# Designing a minibinder against CheW

The target is the bacterial chemotaxis protein CheW.

Target sequence: MESKNKDPEQEGAVSEPMLQVVSFELGKEVFAVDILRVQEIIRMMEITEVPNAPEFVEGVISLRGKVIPVVDLRKRFHIPVKEHNPQERIIVVKISDKPLGVIVDSVLEVLRFLKDEIEPTPAVFNHMDSQCFAGVAKAKDRLLIILDETKILSDSEQRRL

Starting minibinder: QSLFDKFKDVFKKAYDEALENGIDPSEFFSFFFNSLDDEEWELYQSLSPEEKEEFFEFMIQFL

Predicted structure:
């Protein structure tokens, strides 16, 4: 695949990164989200539980006066939650102008991919509710799962939060 | 001066520029990484995995 070859004439419009992502861990898996969708990354803070929310919805936090729902992506994707993990972070993503906090096991790095480096999600990931996955990419011999943040909550769940 | 310290200086300069230009705080994270020139991006890529994780913590303290 010549997309990784340094042929500047074929990549003449590549002055813009095609996709820049923030990568993070959930258990042993590496996920990523489009950096344009990331508002900020914060430390864990006290979460106020919300009655009758789905199990993966941990509750809400107050961030600079705004009430923001928080979901646990480990629970959303059926990945065991580690006990006593000081590397846990909340990534605040923007979904249709509304912030959503997502709990992750750790935040790793920013990566850049060309569009042709993104492949369809393999069927092996169907057990993880893969409709939330926009595709996969390789970095440093690791597979990254590109998250479609707009699909973390169903339409009905978004309307109730 | 370590490579990590050099990259922190890149961030501090970008933060000052963002404040001067009125960049919305909710957009600064993407603004910073989208604003890196080739040399600055290569400096970032030269950091160890541990330093990249520490860099996120450094940004958290600033923002």
């Amino acid at each position: 695949m010549e997309s990784k070859n340094k042929d500047p004439e074929q990549e003449g419009a590549v002055s813009e990164p095609m996709l820049q992502v923030v990568s993070f861990e959930l258990g042993k898996e590496v996920f990523a989200v489009d950096i344009l969708r990331v508002q900020e990354i914060i430390r864990m803070m006290e979460i106020t539980e919300v009655p009758n929310a789905p199990e993966f919805v941990e509750g809400v936090i107050s961030l600079r006066g705004k009430v923001i729902p928080v979901v646990d992506l480990r629970k959303r994707f059926h990945i065991p939650v580690k006990e006593h993990n000081p590397q846990e972070r909340i990534i605040v993503v923007k979904i249709s102008d509304k912030p959503l906090g997502v709990i992750v096991d750790s935040v790793l790095e920013v990566l850049r991919f060309l569009k042709d480096e993104i492949e369809p999600t393999p069927a092996v990931f169907n057990h993880m509710d893969s409709q939330c996955f926009a595709g996969v990419a390789k970095a440093k011999d690791r597979l990254l799962i590109i998250l479609d943040e707009t699909k973390i909550l169903s339409d009905s769940e978004q309307r109730r939060l | 001066q370590s490579l990590f310290d050099k990259f922190k200086d890149v961030f501090k300069k970008a933060y000052d520029e963002a404040l001067e230009n009125g960049i919305d705080p909710s957009e600064f994270f993407s603004f910073f990484f989208n604003s890196l020139d080739d040399e600055e991006w290569e400096l970032y890529q030269s950091l160890s995995p541990e330093e990249k994780e520490e860099f996120f913590e450094f940004m958290i303290q600033f923002l």

All structures and binding outcomes here come from computation, and none has been measured.

## Round 1: W41D

W41, in the binder's third helix, rests against the target's V110, L111 and R112. Would trading the starting design, our first baseline, for W41D improve binding?

Prediction: No, a large setback.

The variant has no reliable docked position. A small, charged aspartate probably cannot cover the strand surface that the broad tryptophan ring does.

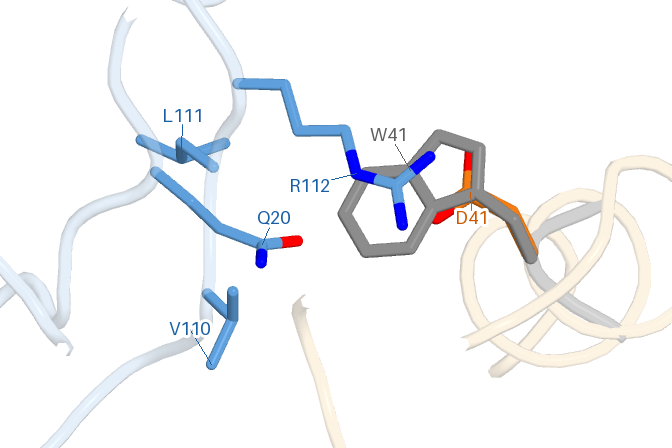
W41D laid onto the baseline pose near target Q20, V110, L111 and R112, with the old side chain gray, the new one orange and target residues blue. Dashes in these pictures mark polar contacts in a single prediction; the text follows the consensus of the predictions, so the two can differ.

## Round 2: D16K

D16, in the binder's first helix, makes no lasting contact with CheW. We want binding at least as good as the baseline's. Does D16K clear that bar?

Prediction: Yes, it matches it.

Lysine also stays clear of the target, which may be why reversing the charge matters so little. We keep D16.

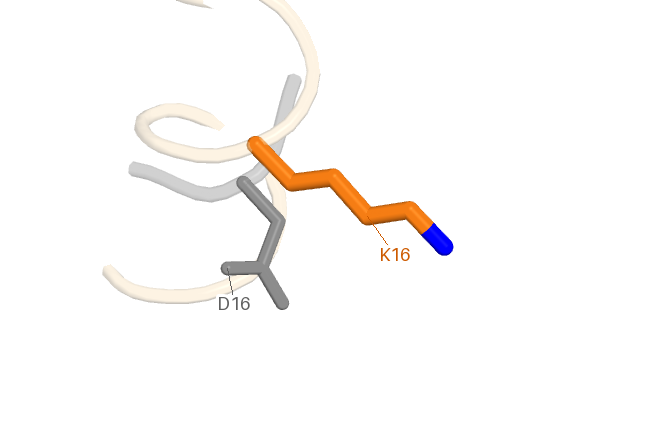
D16K, with no target residue close enough to draw.

## Round 3: F33H

The binder's F33, in helix 2, packs against target I35 and V110, and its backbone hydrogen bonds to R112. Is F33H a stronger binder?

Prediction: No, it is far weaker.

No convincing complex emerges. Histidine keeps a ring, but a smaller, more polar one that likely suits these hydrophobic neighbors poorly.

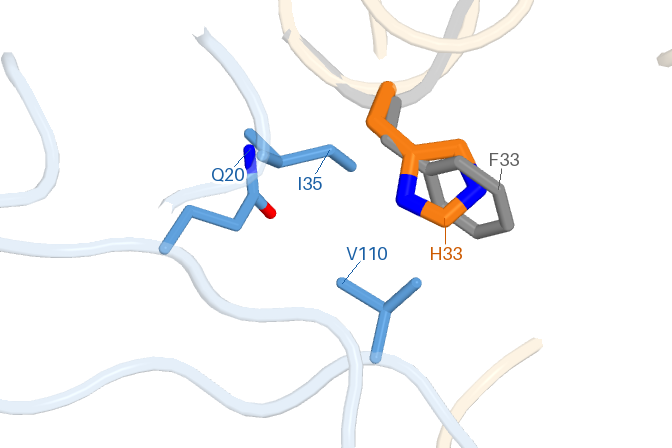
F33H laid onto the baseline pose beside target Q20, I35 and V110.

## Round 4: D38Q

D38 sits in the binder's third helix without a consistent target partner. What is the expected outcome of D38Q?

Prediction: Probably improved binding.

Glutamine finds no partner either, so the contacts do not explain the gain. D38Q becomes the baseline.

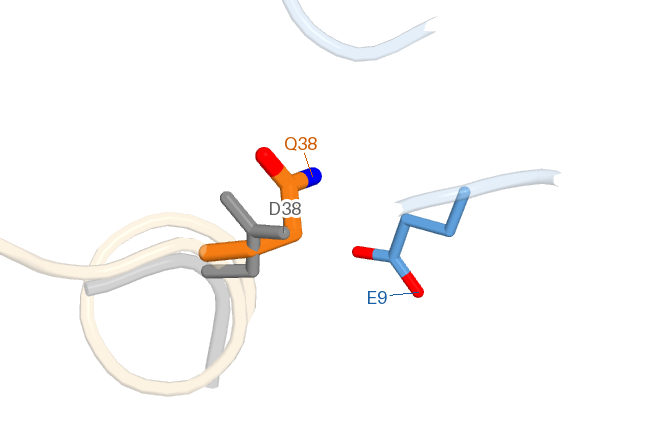
D38Q with target E9.

## Round 5: E57A

In the binder's fourth helix, E57 forms salt bridges with target R43 and R89. Would switching to E57A improve on the baseline?

Prediction: No, a setback.

Alanine only grazes R43. The likely cost is the loss of a negative charge facing these arginines, so E57 stays.

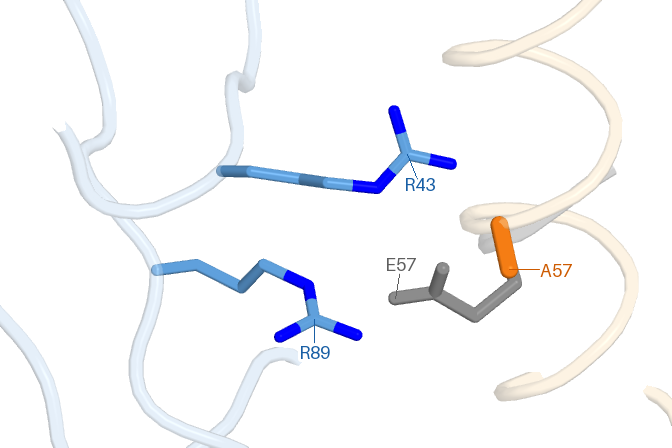
E57A with target R43 and R89.

## Round 6: F33Y

The binder's F33 lies against target I35 and V110, with a backbone hydrogen bond to R112. Does F33Y at least equal the baseline?

Prediction: Yes, it matches it.

Tyrosine preserves all these contacts. Unlike histidine, it retains the six-membered ring, which seems to be what this patch needs. With no gain, we keep F33.

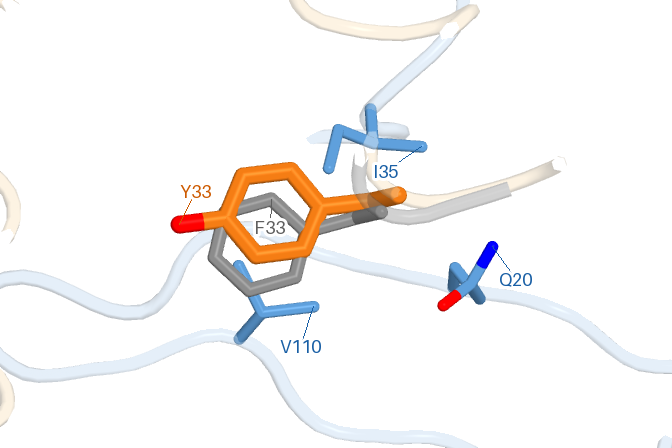
F33Y beside target Q20, I35 and V110.

## Round 7: S26D

S26, in the binder's second helix, touches the target's Q39. Does S26D bind more strongly?

Prediction: Yes, more strongly.

Aspartate keeps that contact, adds a hydrogen bond to Q39 and forms salt bridges with target R64 and K66. These attractions apparently outweigh sitting near the target's negative E40. S26D joins the baseline.

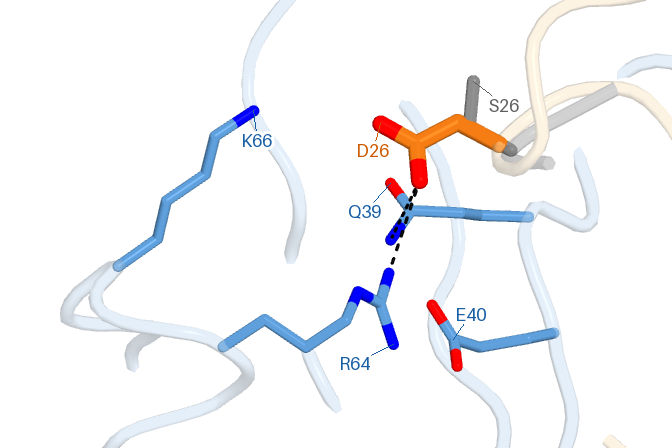
S26D among target Q39, E40, R64 and K66.

## Round 8: E27K

Next door, the binder's E27 just brushes target K94. What should we expect from E27K?

Prediction: Probably diminished binding.

The new lysine has no stable contact with CheW. Turning a weak attraction to K94 into a repulsion could account for the loss. We keep E27.

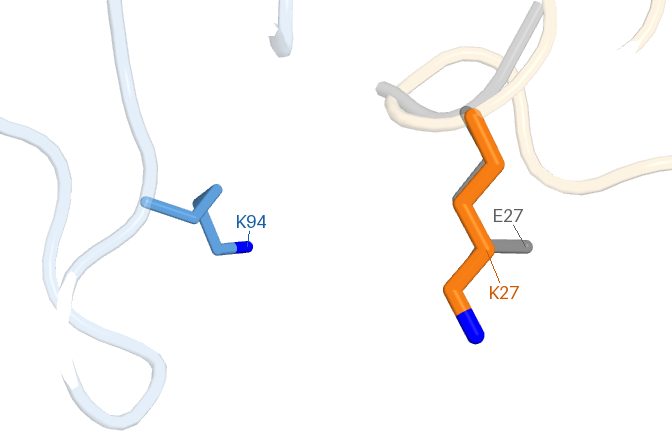
E27K with target K94.

## Round 9: N34Y/P49K/E57D

The binder's N34, in helix 2, hydrogen bonds to target Q20. In helix 4, P49 has no regular partner, while E57 pairs with target R43 and R89. Would adopting N34Y/P49K/E57D improve binding?

Prediction: Yes, an improvement.

Y34 packs against target Q20, I35 and L36, K49 skims L108, and D57 keeps the salt bridges. The binder's I60 also gains contact with target I42. Wider hydrophobic coverage is a plausible reason, but no single replacement can take the credit. All three enter the baseline.

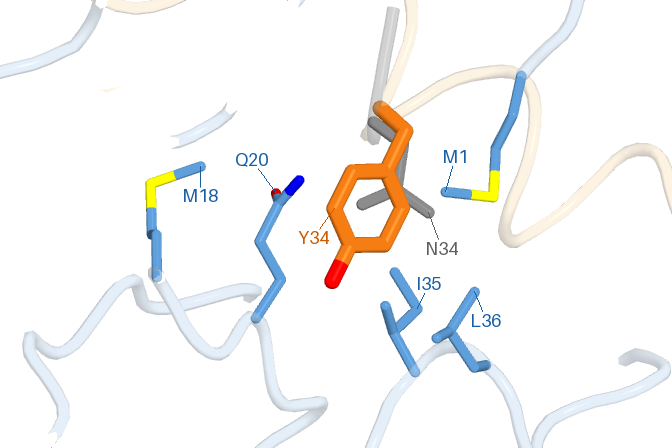
N34Y, one of this round's replacements, near target M18, Q20, I35 and L36.

## Round 10: S30P

The binder's S30, in helix 2, sits against target I35 and L36. Is S30P at least as good as the baseline?

Prediction: Yes, it is about level.

Proline touches the same residues. It often disrupts helices, but here its compact, nonpolar ring may offset any strain. S30 remains.

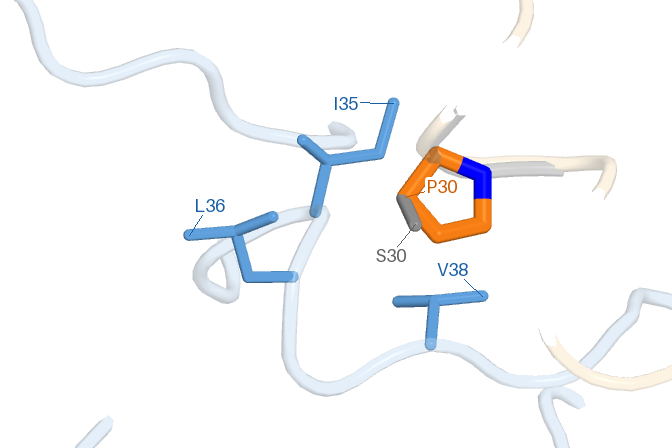
S30P near target I35, L36 and V38.

## Round 11: Q45Y

Q45, in the binder's third helix, has no persistent contact with CheW. Is Q45Y a stronger binder?

Prediction: No, it is weaker.

Y45 hydrogen bonds to the backbone of target V110 and R112, but its neighbors shift. The binder's F33 loses its backbone hydrogen bonds to target Q20 and R112, and binder W41 gives up L111 while picking up Q20. The bulky ring seems to disturb more than it adds, so Q45 stays.

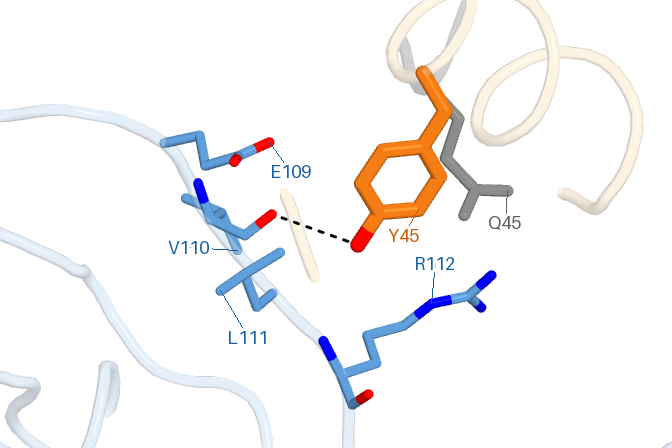
Q45Y along target E109, V110, L111 and R112.

## Round 12: F33Y

In the current baseline, binder F33 packs against target I35 and V110, and its backbone bonds to both Q20 and R112. What is the expected outcome of F33Y in this setting?

Prediction: Probably unchanged binding.

Y33 keeps the packing and the R112 bond, though not the one to Q20. Again the added hydroxyl appears tolerated without helping, and we keep F33.

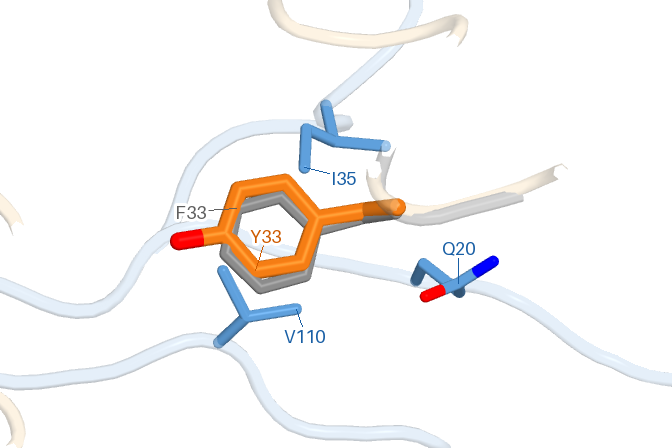
F33Y in the updated design, beside target Q20, I35 and V110.

## Round 13: D26I/E53D/F56M

The binder's D26 touches target Q39 and forms a salt bridge with R64, close to E40. In helix 4, E53 leans on target L108, while F56 covers I41, V107, E109 and V110. Would moving to D26I/E53D/F56M improve on the baseline?

Prediction: No, a setback.

I26 retains Q39 but loses the salt bridge. D53 makes only glancing contact with target Q87 and V107, as does M56 with I41 and V110. Lost charge pairing and thinner packing could both contribute, and this round cannot separate them. None is carried forward.

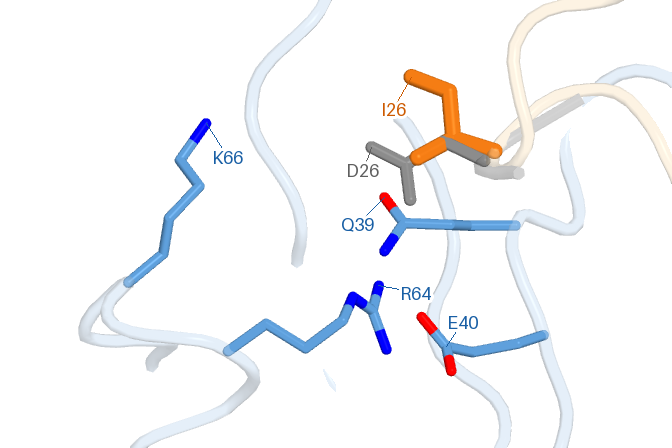
D26I, one of this round's replacements, among target Q39, E40, R64 and K66.

## Round 14: D26E

The binder's D26 lies against target Q39, near E40, and pairs with R64. Does D26E meet the baseline's standard?

Prediction: Yes, it matches it.

The longer glutamate still touches Q39 and pairs with target K66 instead. Either acid seems able to find a positive partner here. We keep D26.

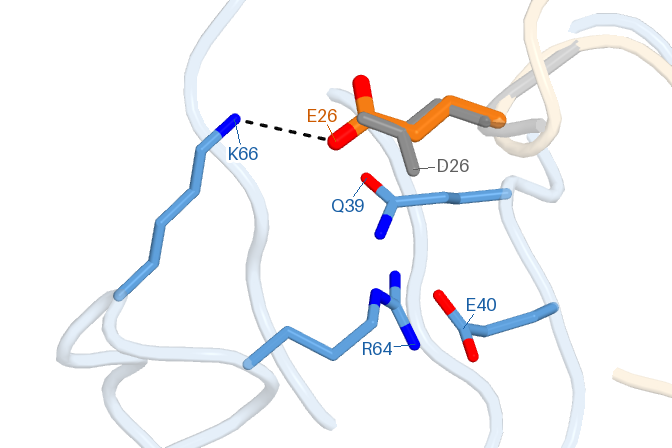
D26E among target Q39, E40, R64 and K66.

## Round 15: Q38D

The binder's Q38 has no regular target contact, and Q38D restores the starting residue. Does it bind more strongly?

Prediction: No, about as well.

D38 has no partner either, although binder Y34 gains contact with target M18. The benefit in round 4 may therefore depend on the surrounding sequence, or be less dependable than it looked. Q38 stays.

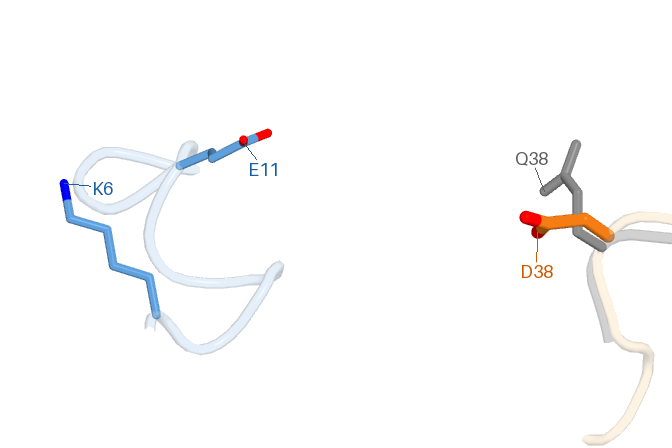
Q38D with target K6 and E11.

## Round 16: Y44R

Y44, in the binder's third helix, both packs against target V110 and hydrogen bonds to its backbone. What do we expect from Y44R?

Prediction: Probably greatly diminished binding.

The variant cannot be placed on CheW with confidence. Arginine can donate hydrogen bonds, but its flexible, charged side chain is probably a poor substitute for a ring against valine. We keep Y44.

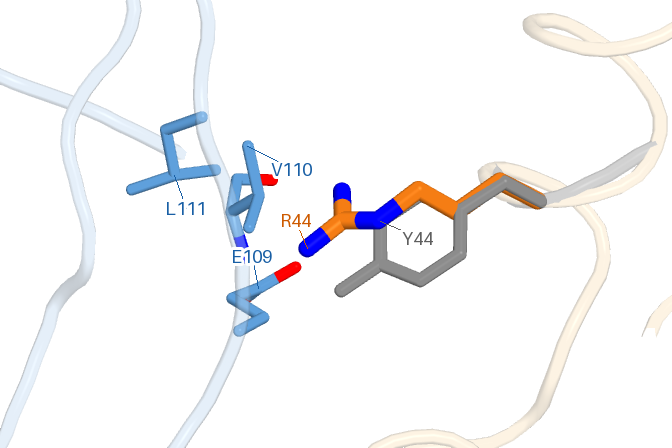
Y44R laid onto the baseline pose near target E109, V110 and L111.

## Round 17: D37E

D37 lies in the loop between the binder's second and third helices, with no sustained target contact. Would D37E be an upgrade on the baseline?

Prediction: No, it is a lateral change.

Glutamate keeps the charge and likewise engages nothing, so the extra length presumably matters little. D37 stays.

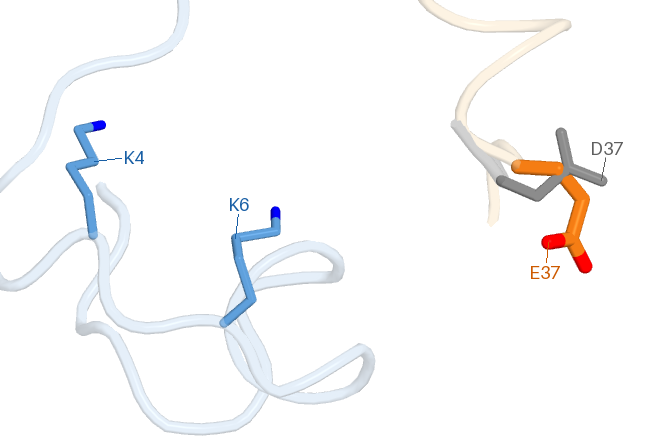
D37E with target K4 and K6.

## Round 18: Q38R

The binder's Q38 holds no lasting contact with CheW. Is Q38R at least the baseline's equal?

Prediction: Yes, it matches it.

Arginine finds no steady partner either. On this baseline, negative, neutral and positive residues fare alike here, suggesting little preference for charge. We keep Q38.

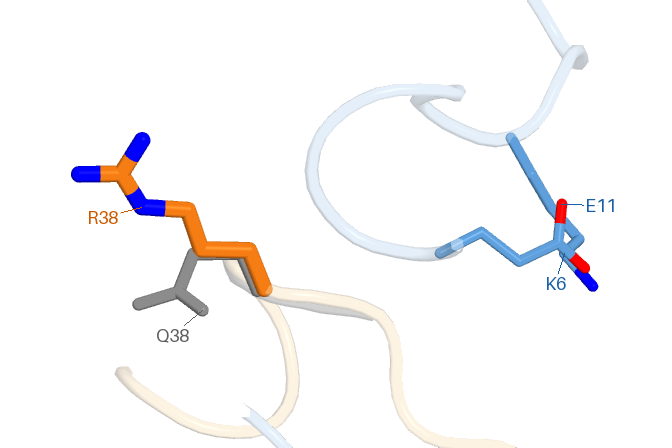
Q38R with target K6 and E11.

## What CheW wants from a binder

The best design is the one from round 9, carrying S26D/N34Y/D38Q/P49K/E57D. Its modelled interface is confident, and it is predicted to bind far better than the starting design.

Final sequence: QSLFDKFKDVFKKAYDEALENGIDPDEFFSFFFYSLDQEEWELYQSLSKEEKEEFFDFMIQFL

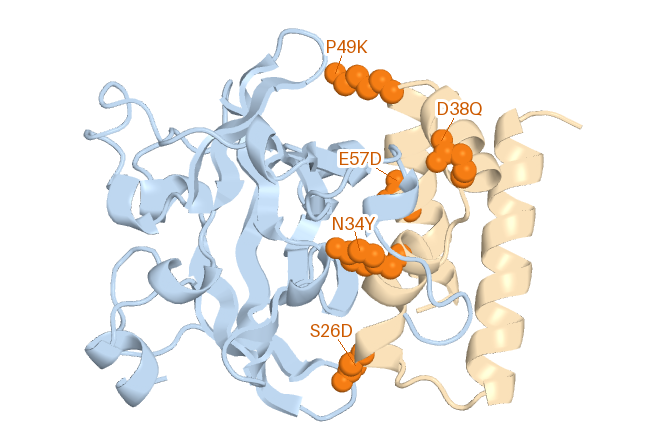
The final complex, with CheW pale blue, the binder pale orange and side chains that differ from the start as orange spheres.

The predictions favor an aromatic core over the target's I35 and the strand around V110. The binder should keep tryptophan at 41, tyrosine at 44, and phenylalanine or tyrosine at 33. Binder F29, F56 and I60 extend the hydrophobic cover around target I41, and Y34 reaches I35 and L36, though none of these is tested alone. Position 30 accepts a compact serine or proline.

Around that core, the predictions favor acids facing the target's positive charges: aspartate or glutamate at binder position 26 for R64 or K66, and at 57 for R43 and R89. In the final model, binder E27 also pairs with target K94, and binder K52 with target E109. Binder positions 16, 37 and 38 make no steady contact and appear more forgiving.

The predictions argue most strongly against trading the core rings for polar or charged residues, as in F33H, W41D and Y44R. They also discourage removing the acid at 57, reversing the charge at 27, and adding a bulky ring at 45, where new hydrogen bonds come at the expense of established contacts.